Researcher: The target is a polyhydroxyalkanoic acid system family protein from Derxia: MASISITRNHQLGLEGARRVSQKVVDKLAEKFGLSSGGWQGNSLAFYRPGVDGKVQISDSRVEVTIELGFMFAGFAGAIEQQLAASIDKAIAAG

The starting binder is a nanobody: EVQLVESGGGVVQPGGSLRLSCVASRISIGFRLMAWYRQTPGNQRDWLATILNEEFLDYADSVKGRFTVSRDNAKNTVYLQMNSLRPEDTALYYCRDLERNYWGQGTLVTVSS

A model of the two together, with the target as the first chain:
Amino acid sequence: MASISITRNHQLGLEGARRVSQKVVDKLAEKFGLSSGGWQGNSLAFYRPGVDGKVQISDSRVEVTIELGFMFAGFAGAIEQQLAASIDKAIAAG
Amino acid sequence: EVQLVESGGGVVQPGGSLRLSCVASRISIGFRLMAWYRQTPGNQRDWLATILNEEFLDYADSVKGRFTVSRDNAKNTVYLQMNSLRPEDTALYYCRDLERNYWGQGTLVTVSS
Repeated sequence: MASISITRNHQLGLEGARRVSQKVVDKLAEKFGLSSGGWQGNSLAFYRPGVDGKVQISDSRVEVTIELGFMFAGFAGAIEQQLAASIDKAIAAG
Repeated sequence: EVQLVESGGGVVQPGGSLRLSCVASRISIGFRLMAWYRQTPGNQRDWLATILNEEFLDYADSVKGRFTVSRDNAKNTVYLQMNSLRPEDTALYYCRDLERNYWGQGTLVTVSS
């Protein structure tokens, strides 16, 4: 099992963080065939067999955690690198 | 019944190319980890390549730069493009669904002059 944890600060406020996080999760879902559980307060879950992920937001932070099953563990580094780039791009675009 | 069916094998001279196909029936493979293996007589099946999508794929060192794995989800198919073939690439080639552990029956590739 492999874990990914990425945290970023931002100046977007809560609604901006929600919008950015939704865009990131939508892109991941399209790429990996994920389902989303919808927002539960400031948390958004996404998942498929072998992947469990969550975004948590505040007015100044976005935190993404993903737990990967063993069959995906070999891709953990590549997934983390791409996720970090996607988050940074989305925050910059606002 | 779920089946993975490989095709495209044949006889080719050293330096030649072949494209193998693996078509799935009764299941969708669009978001599944798929892999190619090969087996020579008396040996275990050797892993060659794994693909999730065009951004997440990996190759065994022995074929890197010569083989390319790809997929066409509309056709429920995974491909293995084999270039610069060598006699040691002679083997029975298998497709595998890594998540559900389904195997095809294999397609034979023979590289000889």

With residues numbered sequentially along each chain, what does the site look like?

Modeller: All structures and binding outcomes here are computed, not measured. The target offers a largely helical, hydrophobic patch of Phe32, Met71, Phe72, Phe75, Ala78 and Ile79, bordered by Lys31, Gln82 and a strand residue, Arg48. The binder meets it with Phe31 and Leu33 in CDR1, Thr50, Leu52, Asn53, Glu55 and Phe56 in CDR2, and Glu99 in CDR3.

Researcher: Taking that as the working design, is the binder mutation leucine 33 to arginine neutral?

Modeller: No, it is predicted to be very detrimental. Leu33 rests against the target's Met71, Phe72 and Phe75. The arginine design has no reliable placement, plausibly because burying a charge there is costly.

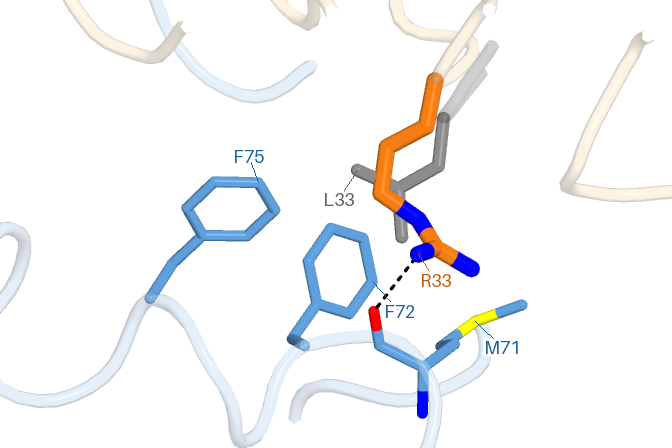
Leucine 33 to arginine beside target Met71, Phe72 and Phe75, with the old side chain gray, the new orange and target residues blue. Only one of the repeated predictions is pictured each time, with dashes for its possible hydrogen bonds; the text counts only contacts that most of the models share.

Researcher: Is binding worse or better with threonine 50 to isoleucine, glutamate 55 to methionine and aspartate 58 to tyrosine?

Modeller: Worse, as predicted. Methionine cannot keep Glu55's salt bridge to target Lys31, and the other two mutations add bulk beside target Phe75. The pose is uncertain, and no single mutation can be blamed.

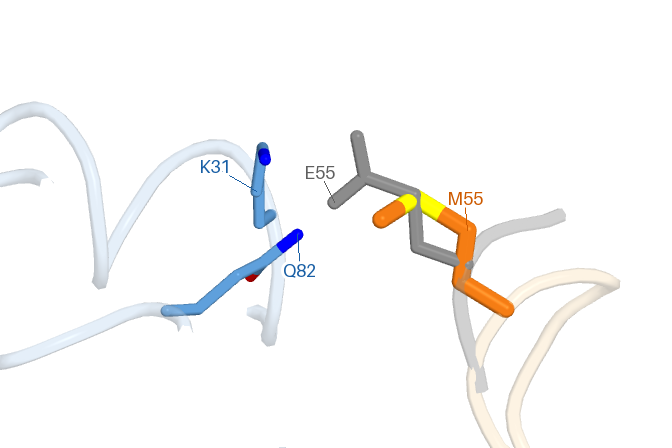
Glutamate 55 to methionine, with target Lys31 and Gln82.

Researcher: What happens with glutamate 99 to lysine?

Modeller: Predicted binding deteriorates sharply. Glu99 forms a salt bridge with target Arg48 and touches Met71. No dependable pose emerges for lysine, which would presumably repel that arginine.

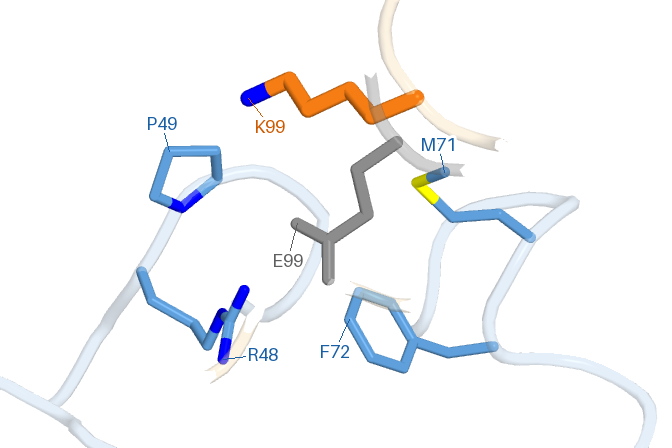
Glutamate 99 to lysine, with target Arg48, Pro49, Met71 and Phe72.

Researcher: Which binds more tightly, the working design or one with leucine 33 to tyrosine, glutamate 55 to aspartate and aspartate 58 to phenylalanine?

Modeller: The working design, by a wide predicted margin. Tyrosine might crowd the hydrophobic spot that Leu33 fills, but with three mutations and an unsettled pose, the cause stays open.

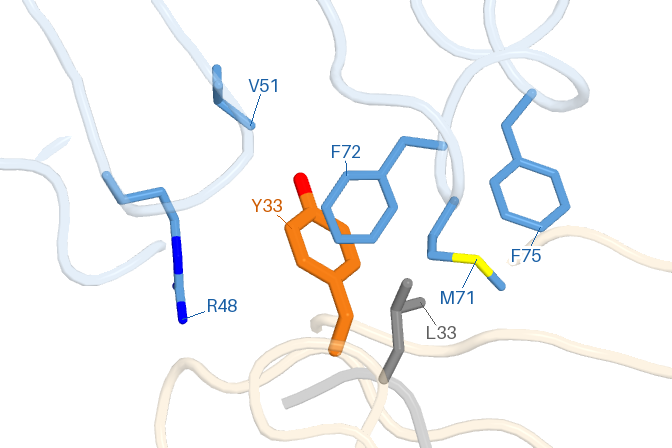
Leucine 33 to tyrosine, with target Arg48, Val51, Met71, Phe72 and Phe75.

Researcher: Is leucine 33 to isoleucine worth pursuing?

Modeller: Not for binding, which is predicted to stay about level. Isoleucine, equally large and nonpolar, meets the same target residues, Met71, Phe72 and Phe75. Leu33 stays.

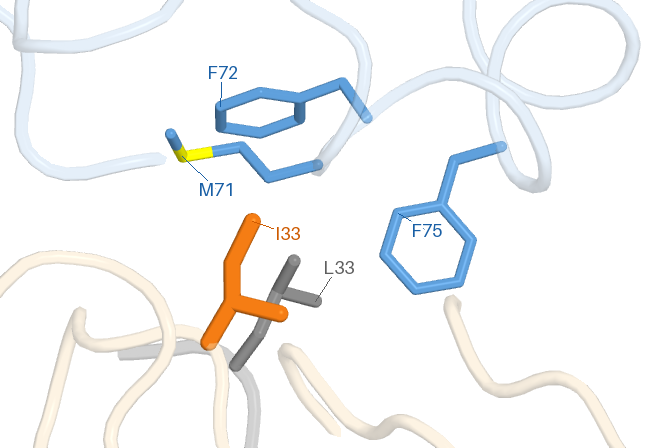
Leucine 33 to isoleucine, with target Met71, Phe72 and Phe75.

Researcher: Is phenylalanine 56 to leucine a neutral change?

Modeller: No, it is computed to be beneficial. Leucine keeps the target's Phe32, Phe75 and Ile79 while giving up Ala78 and Gln82. A smaller hydrophobic side chain may sit more comfortably, though lost contacts alone don't explain a gain. Leu56 joins the working design.

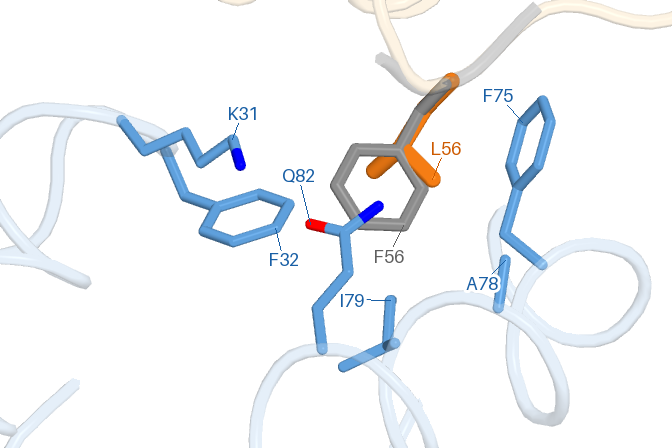
Phenylalanine 56 to leucine, with target Lys31, Phe32, Phe75, Ala78, Ile79 and Gln82.

Researcher: Is binding worse or better with leucine 52 to tyrosine?

Modeller: Better, in the prediction. Tyrosine keeps leucine's contacts with target Phe32 and Phe72, lies against Arg48, and hydrogen bonds to both Arg48 and the Phe32 backbone. A ring tipped with a hydroxyl seems to suit this boundary between nonpolar and polar surface. Tyr52 is carried forward with Leu56.

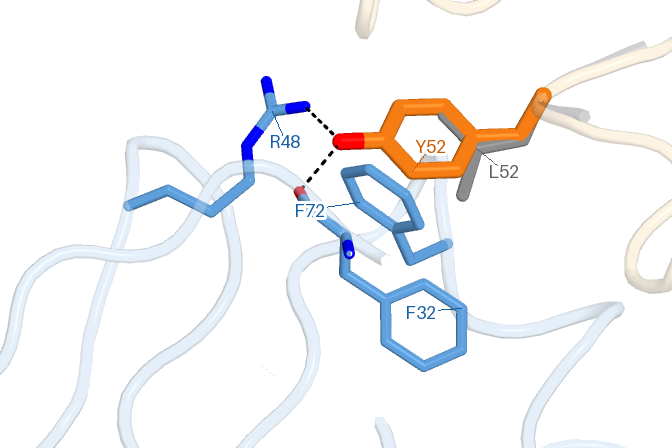
Leucine 52 to tyrosine, with target Phe32, Arg48 and Phe72.

Researcher: What happens with tyrosine 52 to valine?

Modeller: Binding is expected to fall steeply. Valine touches target Phe32 and Phe75 but loses Arg48, Phe72 and both hydrogen bonds, probably because it is short and lacks a polar group. The binder's Leu33 also slips off Phe75.

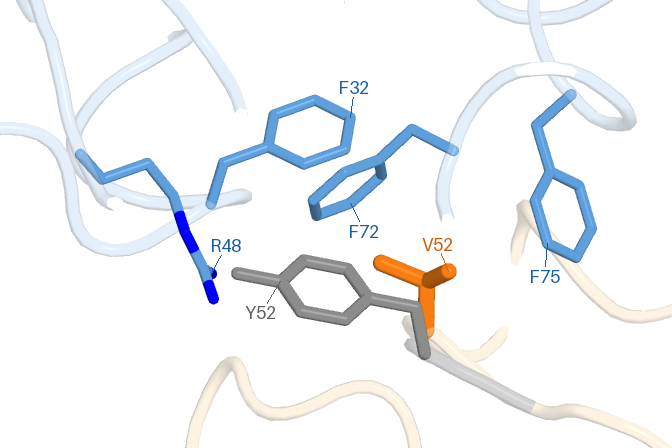
Tyrosine 52 to valine, with target Phe32, Arg48, Phe72 and Phe75.

Researcher: Compare asparagine 53 to arginine with the working design: which binds more tightly?

Modeller: The working design is predicted to, by far. Asn53 now only grazes target Lys31 and Phe32, whereas arginine hydrogen bonds to the Lys31 backbone. That doesn't account for the loss, though a positive charge near the lysine might.

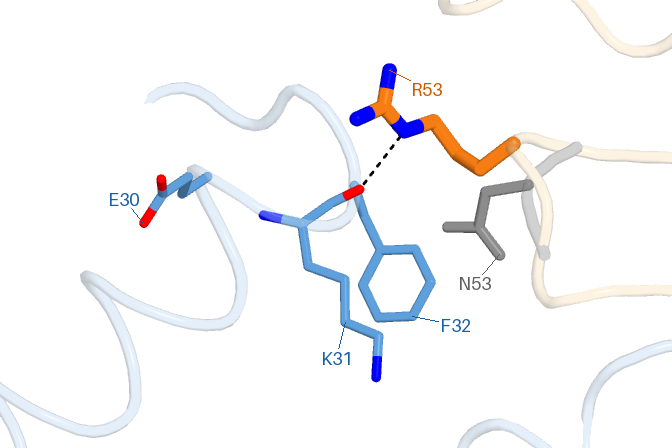
Asparagine 53 to arginine, with target Glu30, Lys31 and Phe32.

Researcher: Is tyrosine 52 to glycine worth pursuing?

Modeller: No, its predicted binding is much weaker. The complex can't be placed reliably. Removing the side chain would leave a gap against target Phe32, Arg48 and Phe72, and may loosen the loop.

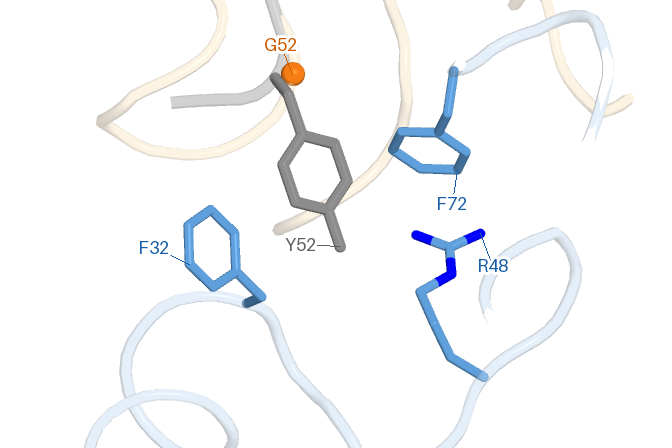
Tyrosine 52 to glycine, laid onto the earlier design's pose, with target Phe32, Arg48 and Phe72.

Researcher: With Tyr52 present, is leucine 56 to phenylalanine neutral?

Modeller: No, it is modelled as strongly detrimental. The ring regains target Ala78 and Gln82, and binder Glu55 recovers a hydrogen bond to Gln82. Leucine is nevertheless favored with either residue at 52, so fit apparently matters more than the extent of contact.

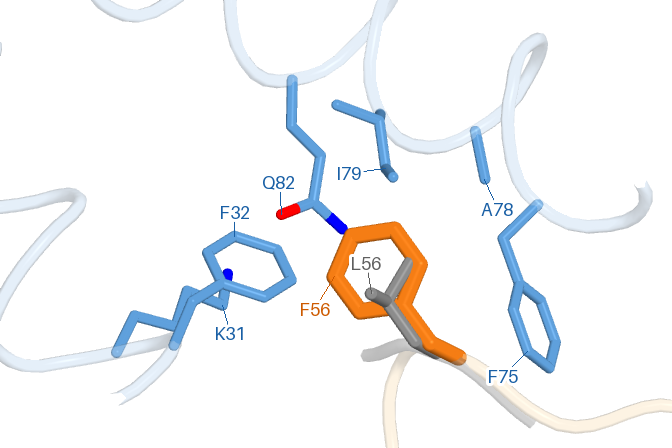
Leucine 56 to phenylalanine, with target Lys31, Phe32, Phe75, Ala78, Ile79 and Gln82.

Researcher: Is binding worse or better with glutamate 99 to aspartate?

Modeller: Far worse, as computed. Aspartate keeps the salt bridge to target Arg48 but, one carbon shorter, loses Met71. This position appears to need reach as well as charge.

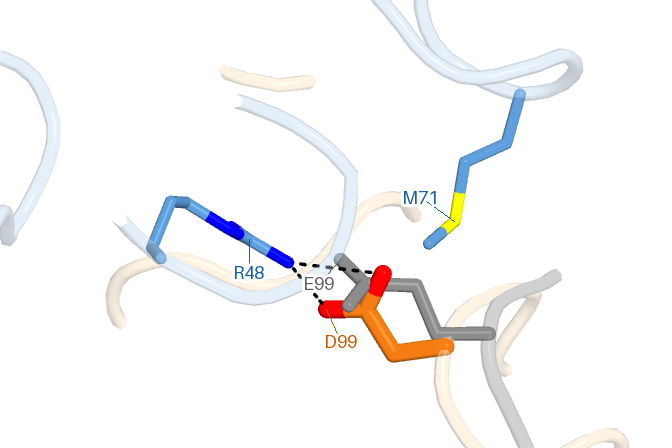
Glutamate 99 to aspartate, with target Arg48 and Met71.

Researcher: What happens with tyrosine 52 to histidine?

Modeller: Predicted binding drops heavily. The smaller ring still meets target Phe32 and Phe72, but misses Arg48 and makes neither hydrogen bond. Being aromatic and polar seems insufficient without tyrosine's length.

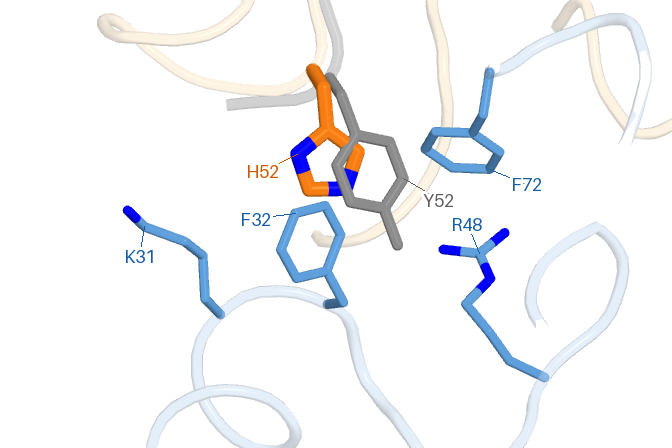
Tyrosine 52 to histidine, with target Lys31, Phe32, Arg48 and Phe72.

Researcher: Which binds more tightly, the working design or one with glycine 30 to arginine, glutamate 55 to aspartate and aspartate 58 to leucine?

Modeller: The new design is predicted to. Arg30 brushes target Glu30, where glycine made no lasting contact. Asp55 keeps the salt bridge to target Lys31 but leaves Gln82. Leu58 settles against target Gly74 and Phe75, a nonpolar surface that aspartate hardly reached. The credit can't be divided, and all three enter the working design.

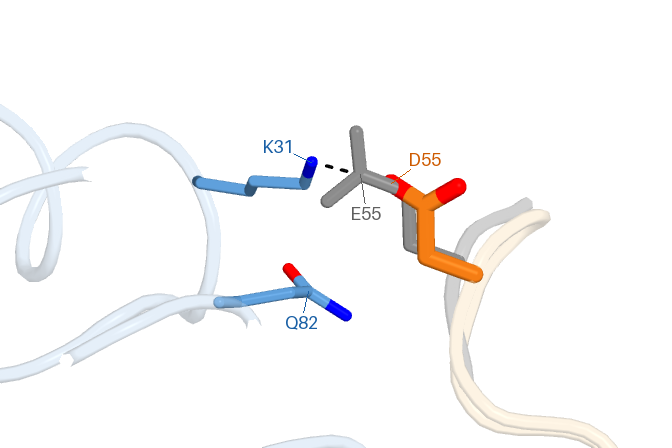
Glutamate 55 to aspartate, with target Lys31 and Gln82.

Researcher: Is tyrosine 52 to leucine worth pursuing in this background?

Modeller: No, it is expected to bind far less well. Leucine holds only target Phe32, giving up Phe72, Arg48 and both hydrogen bonds. Hydrophobic contact alone seems unable to replace them.

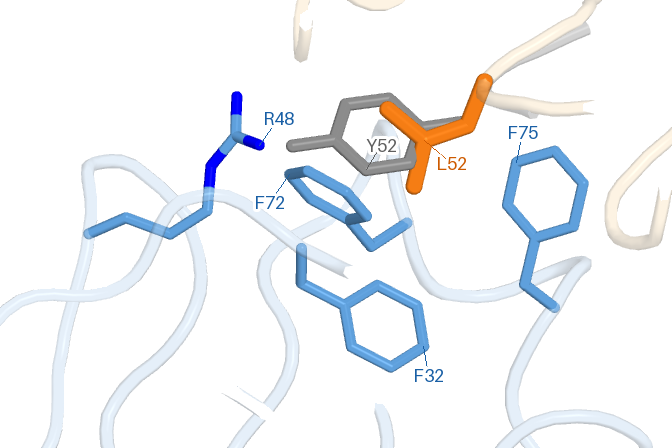
Tyrosine 52 to leucine, with target Phe32, Arg48, Phe72 and Phe75.

Researcher: Are threonine 50 to serine, leucine 57 to phenylalanine and leucine 58 to phenylalanine neutral together?

Modeller: No, the predicted loss is large. Serine lacks threonine's methyl group and largely lets go of target Phe75. Position 57 stays peripheral, and Phe58 meets target Gly74 and Phe75 as leucine does. Either the missing methyl or the added bulk could be responsible.

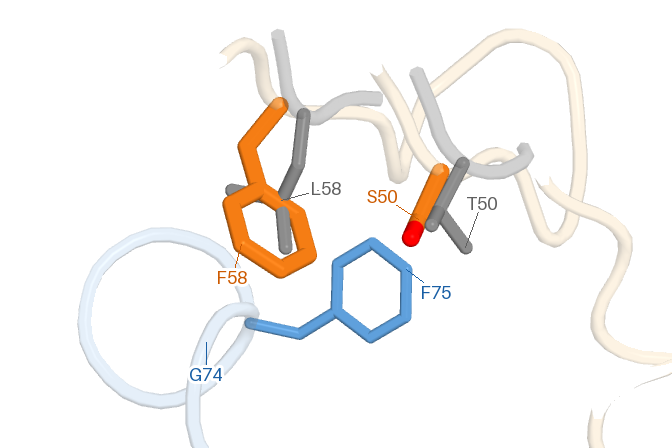
Leucine 58 to phenylalanine and threonine 50 to serine, with target Gly74 and Phe75.

Researcher: Is binding worse or better with leucine 33 to phenylalanine, aspartate 55 to serine and leucine 57 to serine?

Modeller: Much worse, by prediction. Phe33 keeps leucine's three partners, but binder Thr50 loses target Phe75, perhaps through crowding. Ser55 trades the salt bridge for hydrogen bonds to target Lys31 and Gln82, while Ser57 remains marginal. Their separate effects are unknown.

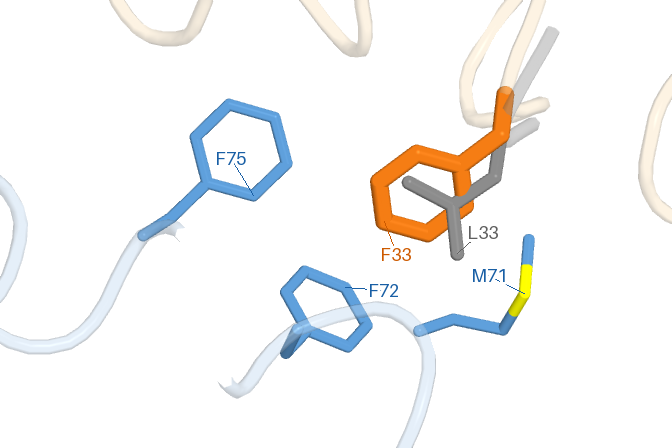
Leucine 33 to phenylalanine, with target Met71, Phe72 and Phe75.

Researcher: What happens with tyrosine 52 to tryptophan, aspartate 55 to serine and glutamate 99 to serine?

Modeller: Modelled binding deteriorates greatly. Tryptophan spreads onto target Phe75 and Ile79 but lacks tyrosine's hydrogen bonds, and the serines remove the salt bridges to target Lys31 and Arg48. Broader packing apparently can't offset those combined losses, although tryptophan isn't judged alone.

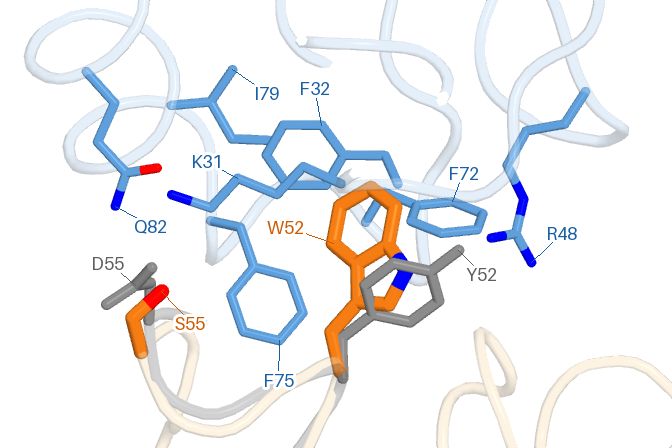
Tyrosine 52 to tryptophan and aspartate 55 to serine, with target Lys31, Phe32, Arg48, Phe72, Phe75, Ile79 and Gln82.

Researcher: Which design is best overall?

Modeller: The one carrying Arg30, Tyr52, Asp55, Leu56 and Leu58. It has a confidently modelled interface and is predicted to bind far better than the start. Its sequence is: EVQLVESGGGVVQPGGSLRLSCVASRISIRFRLMAWYRQTPGNQRDWLATIYNEDLLLYADSVKGRFTVSRDNAKNTVYLQMNSLRPEDTALYYCRDLERNYWGQGTLVTVSS

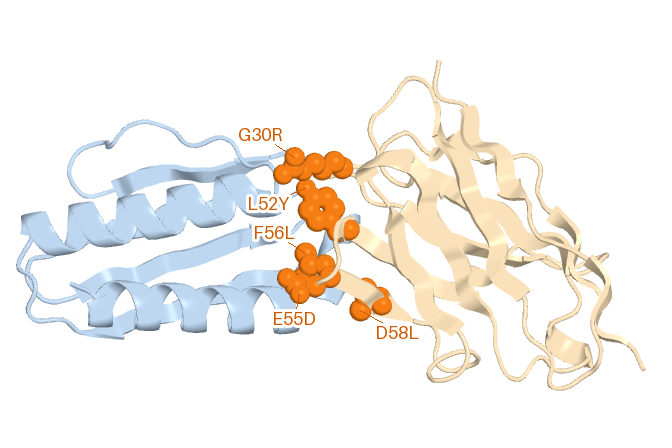
The final complex, with the target pale blue, the binder pale orange and side chains that differ from the start as orange spheres.

Researcher: What does this target want from a binder?

Modeller: The predictions favor medium-sized aliphatic side chains on its hydrophobic patch: leucine or isoleucine at binder position 33, and leucine at 56. Thr50 and Leu58 also cover target Phe75, though their support comes only from combined mutations. Binder Phe31, never varied, lies against target Phe32 and Gly33 and hydrogen bonds through its backbone to Arg48.

At the polar rim, they favor tyrosine at binder position 52, reaching target Arg48 and the Phe32 backbone, and glutamate at 99, spanning Arg48 and Met71. An acid at 55, facing target Lys31, also appears useful.

They disfavor arginine at binder positions 33 and 53, lysine or aspartate at 99, phenylalanine at 56, and smaller replacements for Tyr52.